The target is a bacterial DUF2007 domain-containing protein.

Target sequence: MVKIREYKSRKAADKASSYLMSKGIPAVIKGYVRVPKGLEHLKDNIVELSVPEHLYNKALEHLSQYESRLESERNQ

Starting nanobody binder (numbered sequentially): QVQLVESGGGLVQAGDSLTLSCAASGRTSSIYAVGWFRQHPGKEREFVASITWIGGNTYYADSVKGRFTISRDDVKNMVYLQMNSLKPEDTAVYYCAAQVAYDSVRRAENYDYWGQGTQVTVSS

Folding the sequences together gives this model.
Amino acid sequence: MVKIREYKSRKAADKASSYLMSKGIPAVIKGYVRVPKGLEHLKDNIVELSVPEHLYNKALEHLSQYESRLESERNQ
Amino acid sequence: QVQLVESGGGLVQAGDSLTLSCAASGRTSSIYAVGWFRQHPGKEREFVASITWIGGNTYYADSVKGRFTISRDDVKNMVYLQMNSLKPEDTAVYYCAAQVAYDSVRRAENYDYWGQGTQVTVSS
């Protein structure tokens, strides 16, 4: 499994994961807390999306198309 | 964890072309997108263009479409903004910025790392 994206919300990660699964690509979501060096009071919750290494390029193609469509929708 | 340095700004005449460069260093493998923003005197930063690090999708503000082209060199970790047909209205400080977590590429608040900026001045 290799990381393909980070998200700041679980909801965004879940939507991307569901999209990849609809394309036959299994995905794993894992949550982390990221603390900026020397700024522990500014911790961020990060959600990582990972896919099998051998499917990385296919997943990237699908995600890039999905993300481009979302950007179009946000401009409407 | 990501450092960005802009270069290529300067004083040009209306109608001229100029290329801005953004050198990225540090944990560049974590970058989702690199964007250019500009700030006119007394105004908020506005989106100019963005390119995704992997996949190479590009996005442009309506005010620059057809005149500006964003590109990247993934071997050198460089992002370029080719600015053609420059107008006095393009006069601003131009900032390079990097976004790590996926979100809209058009909003400055989604960018985690920023360069110091480079001045572009277009005289009539």
């Amino acid at each position: 499994m290799v990381k393909i994206r980070e998200y700041k919300s679980r909801k965004a990660a879940d939507k991307a994961s569901s999209y990849l699964m609809s394309k036959g690509i299994p995905a794993v979501i894992k949550g982390y807390v990221r603390v900026p060096k020397g700024l522990e009071h500014l911790k961020d919750n990060i959600v990582e999306l990972s896919v099998p290494e051998h499917l990385y390029n296919k997943a990237l193609e699908h995600l890039s198309q999905y993300e481009s469509r979302l950007e179009s929708e946000r401009n409407q | 964890q990501v450092q960005l340095v802009e270069s290529g700004g300067g004083l040009v005449q209306a109608g001229d072309s100029l290329t801005l460069s953004c050198a990225a260093s540090g944990r560049t493998s974590s970058i989702y997108a690199v964007g250019w923003f500009r700030q006119h005197p007394g105004k908020e930063r506005e989106f100019v263009a963005s390119i995704t690090w992997i996949g190479g999708n590009t996005y442009y503000a309506d005010s620059v479409k057809g005149r500006f082209t964003i590109s990247r060199d993934d071997v050198k970790n460089m992002v370029y903004l080719q600015m053609n047909s420059l107008k006095p209205e393009d006069t601003a400080v131009y900032y390079c910025a990097a976004q790590v977590a996926y979100d809209s590429v058009r909003r400055a608040e989604n960018y985690d790392y920023w360069g110091q900026g480079t001045q572009v001045t277009v005289s009539s």

All structures and changes in binding described here come from computation, not measurement.

## Mutant 1

What does D to E at binder position 112, in CDR3, do?

Prediction: A large loss. D112 forms a salt bridge with target K8, while the mutant has no reliable binding arrangement. The charge is preserved, so the longer side chain may be the difficulty.

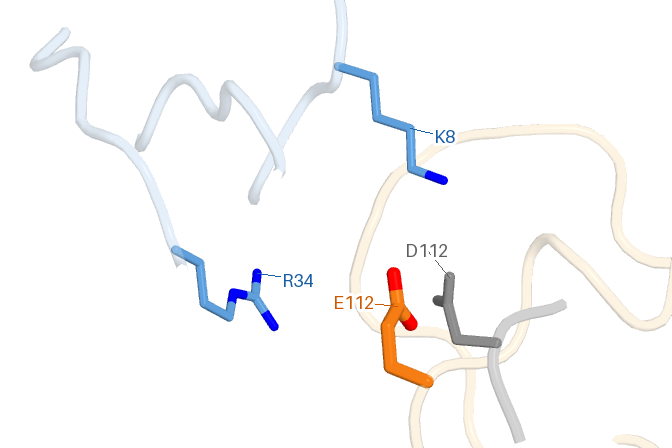
D to E at position 112 near target K8 and R34, with the old side chain gray, the new orange and target residues blue. Here and below, any dashes link polar atoms that lie close in one sampled model; the text goes by what most predictions agree on, which may be fewer bonds.

## Mutant 2

What about N to P at position 57, Y to F at 59, Y to L at 102 and D to F at 103?

Prediction: It ranks far lower and cannot be placed with confidence. The changes remove polar groups that bind the target: N57 hydrogen-bonds to the S64 backbone, and Y102 and D103 both engage R74. No single change can be blamed.

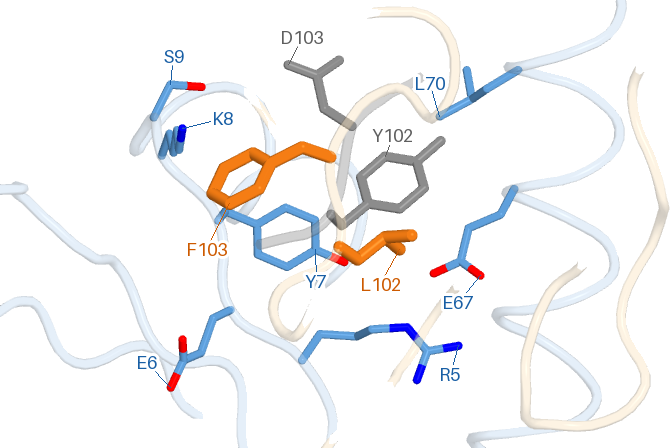
Y to L at 102 and D to F at 103, near target E6, Y7, K8 and E67.

## Mutant 3

How does Q to L at position 99, in CDR3, fare?

Prediction: Computed binding goes up, making this the working design. Neither side chain keeps contact with the target. Elsewhere, binder I54 gains a backbone hydrogen bond to target R5, and binder Y59 settles against target S68. Leucine may act indirectly by adjusting the loops.

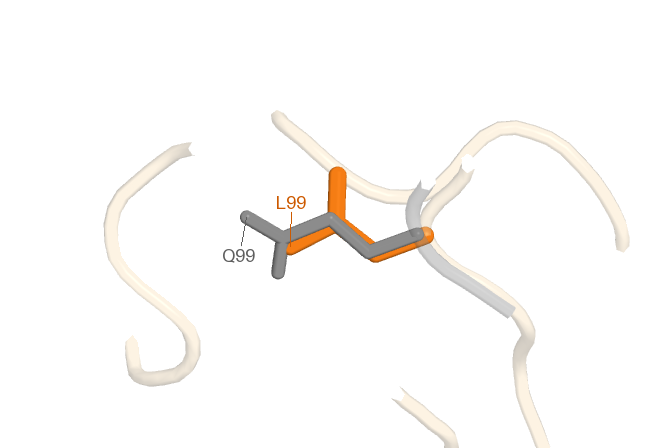
Q to L at 99, with no target residue close enough to show.

## Mutant 4

What follows from D to Y at position 112?

Prediction: The effect is strongly negative, with no dependable complex. D112 only grazes target K8 in the working design, yet both replacements tried fail. A short acidic side chain seems to fit here best.

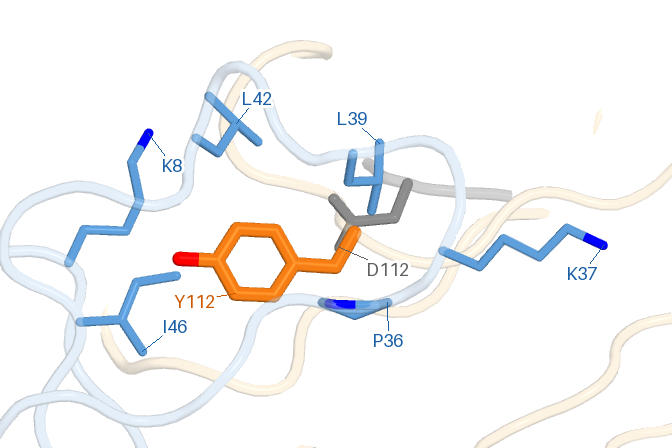
D to Y at 112, near target K8, K37 and L39.

## Mutant 5

What if we combine Y to R at position 32, A to G at 101, Y to R at 102 and R to K at 106?

Prediction: Computed binding falls sharply, and the placement becomes uncertain. Binder Y32 lies against target R5 and E67, A101 against E6, Y7 and K8, and Y102 against Y7 and E67. Losing both rings and alanine's methyl group plausibly dismantles this snug patch.

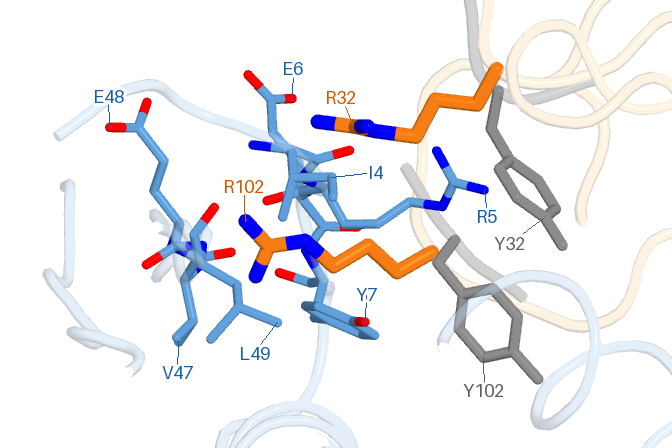
Y to R at 32 and 102, overlaid on the earlier pose near target R5, E6 and Y7.

## Mutant 6

How about S to F at position 29, in CDR1, with N to E at 110, in CDR3?

Prediction: The mutant ranks much lower and lacks a trustworthy pose. Binder S29 has no lasting target contact and N110 merely brushes target K8, so the contacts do not explain this.

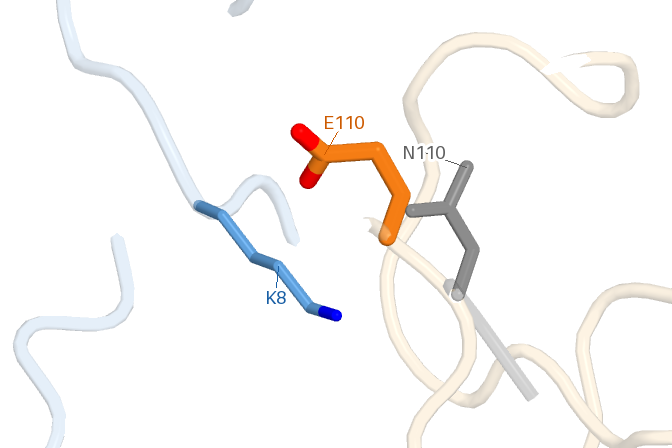
N to E at 110, beside target K8.

## Mutant 7

What comes of Y to S at position 102 with N to P at 110?

Prediction: A heavy loss, with no clear docking position. Binder Y102 pairs backbone to backbone with target E6 and rests its ring on Y7 and E67. Serine cannot cover that surface, though proline may also distort CDR3.

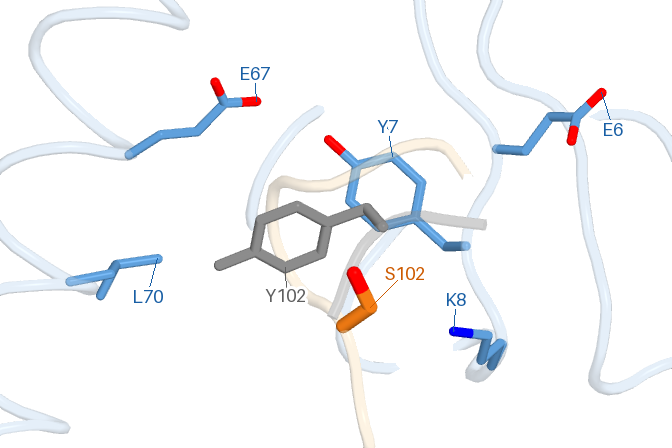
Y to S at 102, near target E6, Y7 and E67.

## Mutant 8

What happens with T to V at position 52, in CDR2, and N to E at 110?

Prediction: A gain, and both changes enter the working design. V52 lightly touches target R5, where threonine had no stable contact. E110 turns a glancing contact with target K8 into a backbone hydrogen bond. Mutant 6 also carries E110, so the partner change apparently matters: F29 may harm, V52 may help, or both.

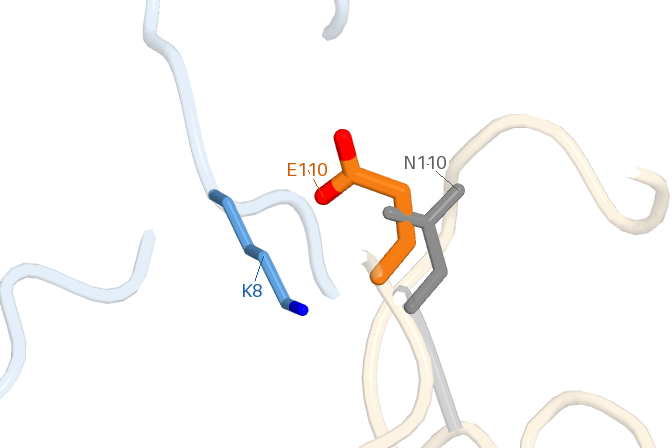
N to E at 110, next to target K8.

## Mutant 9

What results from Y to H at position 32 and A to L at 101?

Prediction: Computed binding drops steeply. H32 keeps target R5 but loses E67, including the hydrogen bond. L101 reaches target L39 and I46 but leaves Y7. Binder E110 gains a salt bridge to target K8 while D112 loses its own, and Y102 loses its hydrogen bond to target R74. The new contacts apparently cannot repay the disruption.

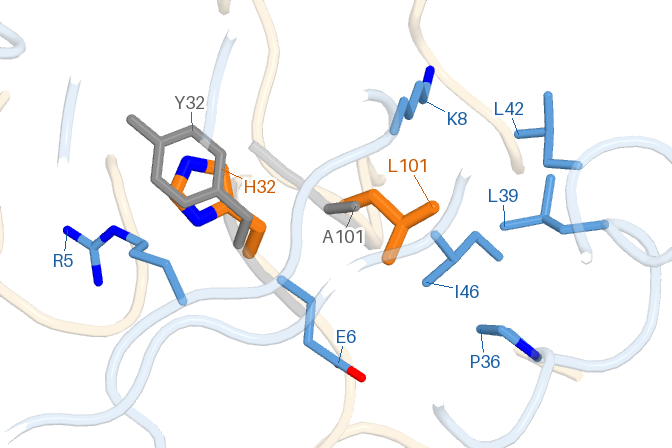
A to L at 101 and Y to H at 32, near target R5, E6, K8, L39 and I46.

## Mutant 10

What about R to F at position 27, Y to H at 32, Y to G at 59 and D to I at 103?

Prediction: It ranks far lower. F27 removes a positive charge near target R34, and I103 leans on target K8. CDR3 also gains contacts with L39 and the K8 backbone, although A101 loses K8. However, H32 again gives up target E67, and G59 abandons S68 and E71. Losing this hold on the helix probably outweighs the additions.

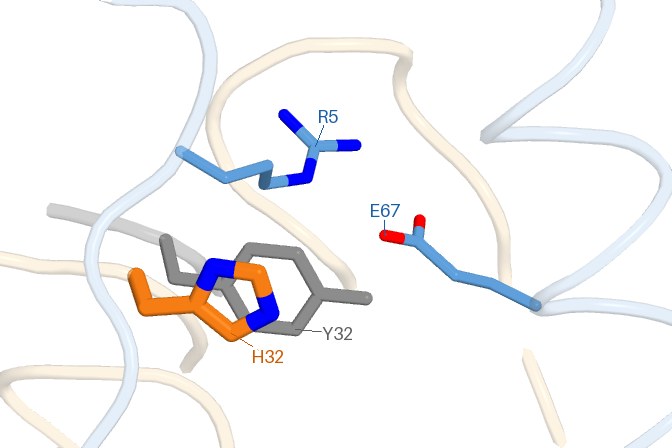
Y to H at 32, with target R5 and E67.

## Mutant 11

How do N to E at position 57, Y to F at 59, Y to N at 102 and R to G at 106 fare together?

Prediction: The effect is sharply negative, leaving the binder's position unresolved. All these sites meet the target's helical face: N57 at S64, Y59 at S68 and E71, Y102 at E67 and R74, and R106 at N75. Their individual costs cannot be separated.

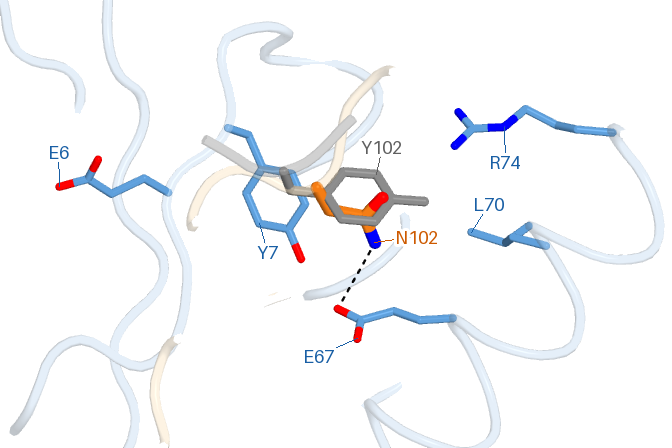
Y to N at 102, near target Y7, E67 and R74.

## Mutant 12

What follows from R to M at position 27, S to V at 30, D to G at 103 and A to P at 108?

Prediction: It ranks higher and becomes the working design. M27 removes the like-charge pairing with target R34, and V30 skims target E6. G103 keeps faint contact with target E71 and R74, which aspartate by now only grazes too. P108 has no regular target contact but may stiffen CDR3. Relieving repulsion could help, though no change is isolated and mutant 10 loses despite removing R27.

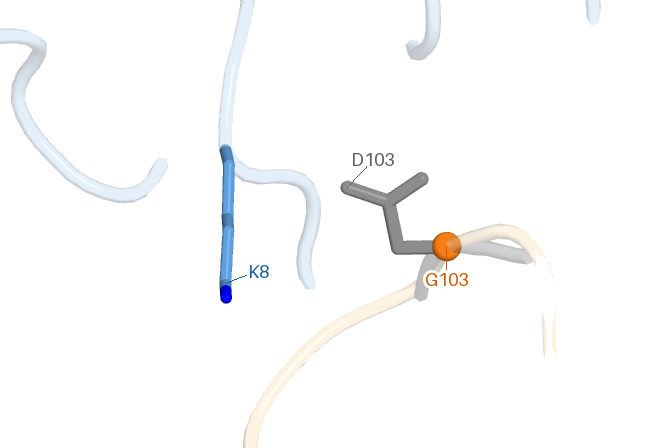
D to G at 103, near target K8.

## Mutant 13

What if we make I to M at position 54, V to M at 100, A to W at 101 and Y to L at 102?

Prediction: A large loss, with no credible arrangement. Binder I54 sits against target L60 and V100 against L39. Tryptophan may crowd the space alanine fills beside target E6, Y7 and K8, while leucine removes the neighbouring ring.

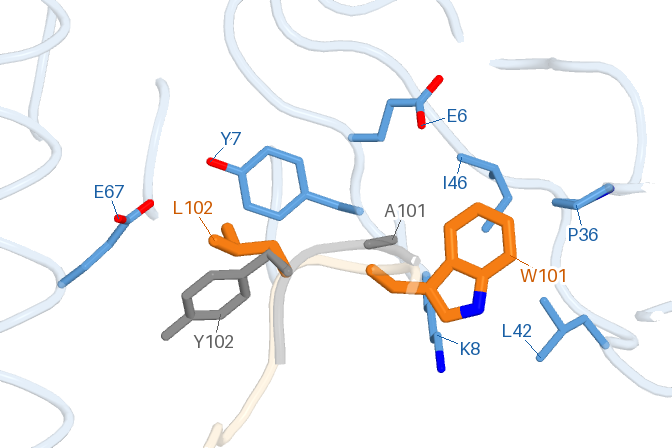
Y to L at 102 and A to W at 101, overlaid on the earlier pose near target E6, Y7 and K8.

## Mutant 14

What does G to A at position 55, in CDR2, do?

Prediction: Computed binding goes far down. G55 lightly contacts target L60 and S64, and alanine retains only S64. Binder I54 and N57 lose their hydrogen bonds to target R5 and S64, and Y59 leaves S68. A new salt bridge from binder R106 to target E71 does not compensate. The loop probably needs glycine's small size or backbone freedom.

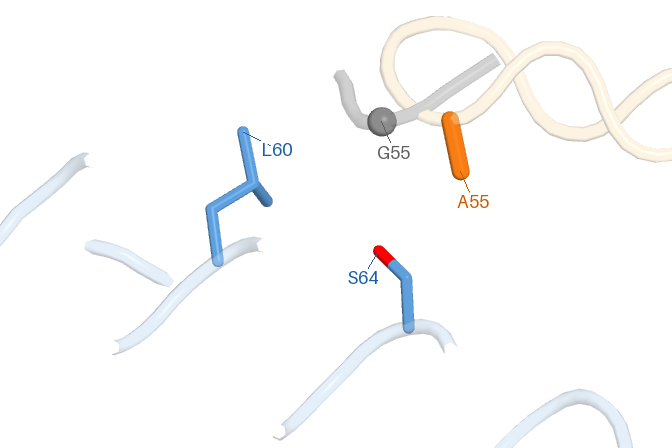
G to A at 55, beside target L60 and S64.

## Mutant 15

What comes of N to H at position 57, Y to N at 102, V to K at 105 and R to T at 106?

Prediction: The mutant ranks much lower, without a convincing pose. Binder V105 rests against target E71 and hydrogen-bonds to it through its backbone. Lysine would complement that charge, but any benefit may be swamped by replacing N57, Y102 and R106.

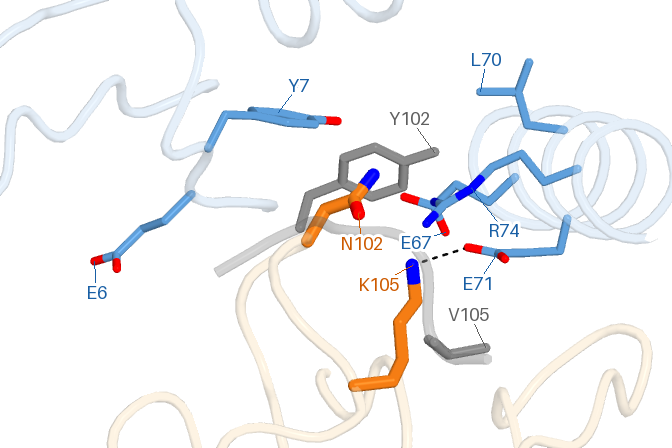
Y to N at 102 and V to K at 105, near target E67, E71 and R74.

## Mutant 16

How does Y to E at position 32, in CDR1, fare?

Prediction: The effect is strongly negative, and no reliable complex emerges. Y32 spans target R5 and E67, hydrogen-bonding to the latter. With arginine and histidine also appearing only in losing mutants, this site seems to need tyrosine's ring and hydroxyl more than a charge.

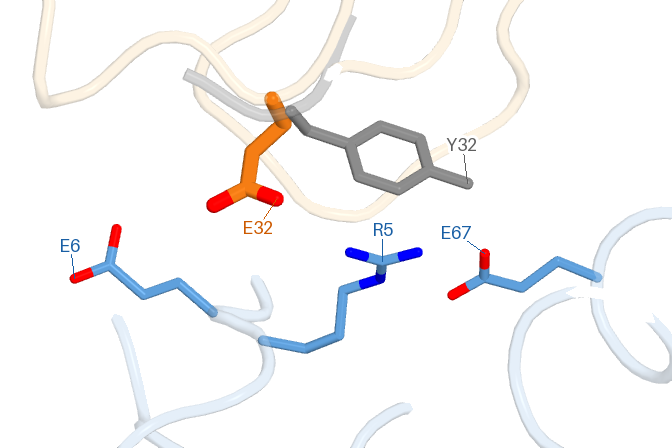
Y to E at 32, overlaid on the earlier pose near target R5, E6 and E67.

## Mutant 17

What about I to Y at position 54, Y to R at 59, S to Q at 104 and Y to K at 113?

Prediction: A steep loss, with the placement in doubt. Binder I54 meets target L60, Y59 the helix, and S104 R74. Y113 covers target L39 and hydrogen-bonds to the K37 backbone. Added bulk and lost aromatic surface could both contribute.

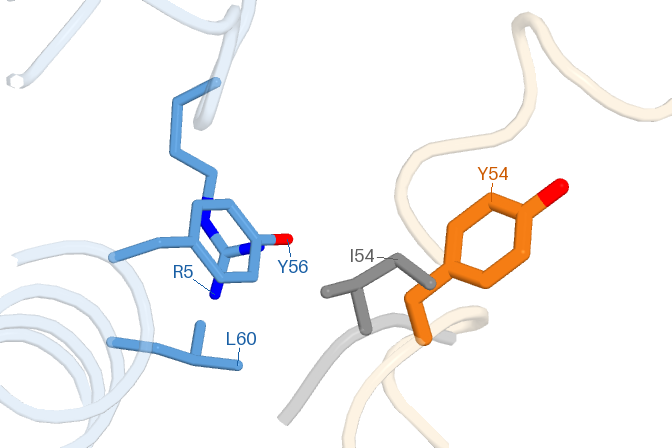
I to Y at 54, overlaid on the earlier pose near target R5, Y56 and L60.

## What this target wants

Mutant 12 is the best design overall, carrying the changes from mutants 3 and 8. It ranks far higher than the start, with a confidently predicted interface.

Final sequence: QVQLVESGGGLVQAGDSLTLSCAASGMTSVIYAVGWFRQHPGKEREFVASIVWIGGNTYYADSVKGRFTISRDDVKNMVYLQMNSLKPEDTAVYYCAALVAYGSVRRPEEYDYWGQGTQVTVSS

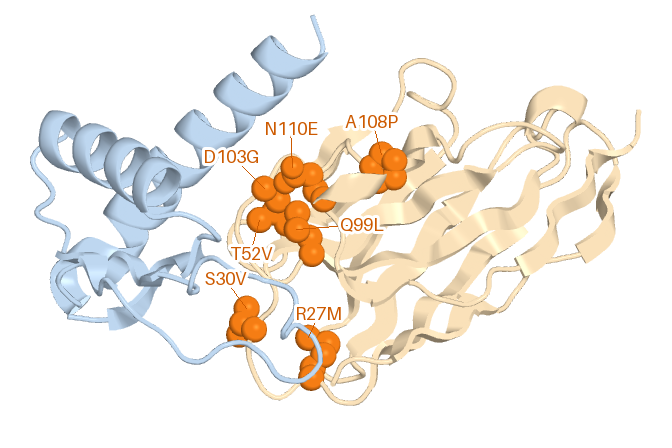
The final complex, with target pale blue, binder pale orange and changed side chains as orange spheres.

The predictions favor tyrosines at binder positions 32 and 102, bridging the target's R5 to Y7 strand and helical E67, with a small alanine at 101. The case for 101 and 102 rests on combined changes. In CDR2, they favor glycine at 55, keeping hydrophobic I54, polar N57 and aromatic Y59 against the helix. Binder S104, V105 and R106 extend that hold to target R74, E71 and N75.

Target K8 suits a short acid at binder 112 and accepts E110, while target L39 suits the nonpolar surfaces of V100 and Y113. The predicted gains come from positions with little direct contact, including leucine at 99. Avoid enlarging 55, 101 or 112, replacing the central tyrosines, or trading established hydrogen bonds for a new salt bridge.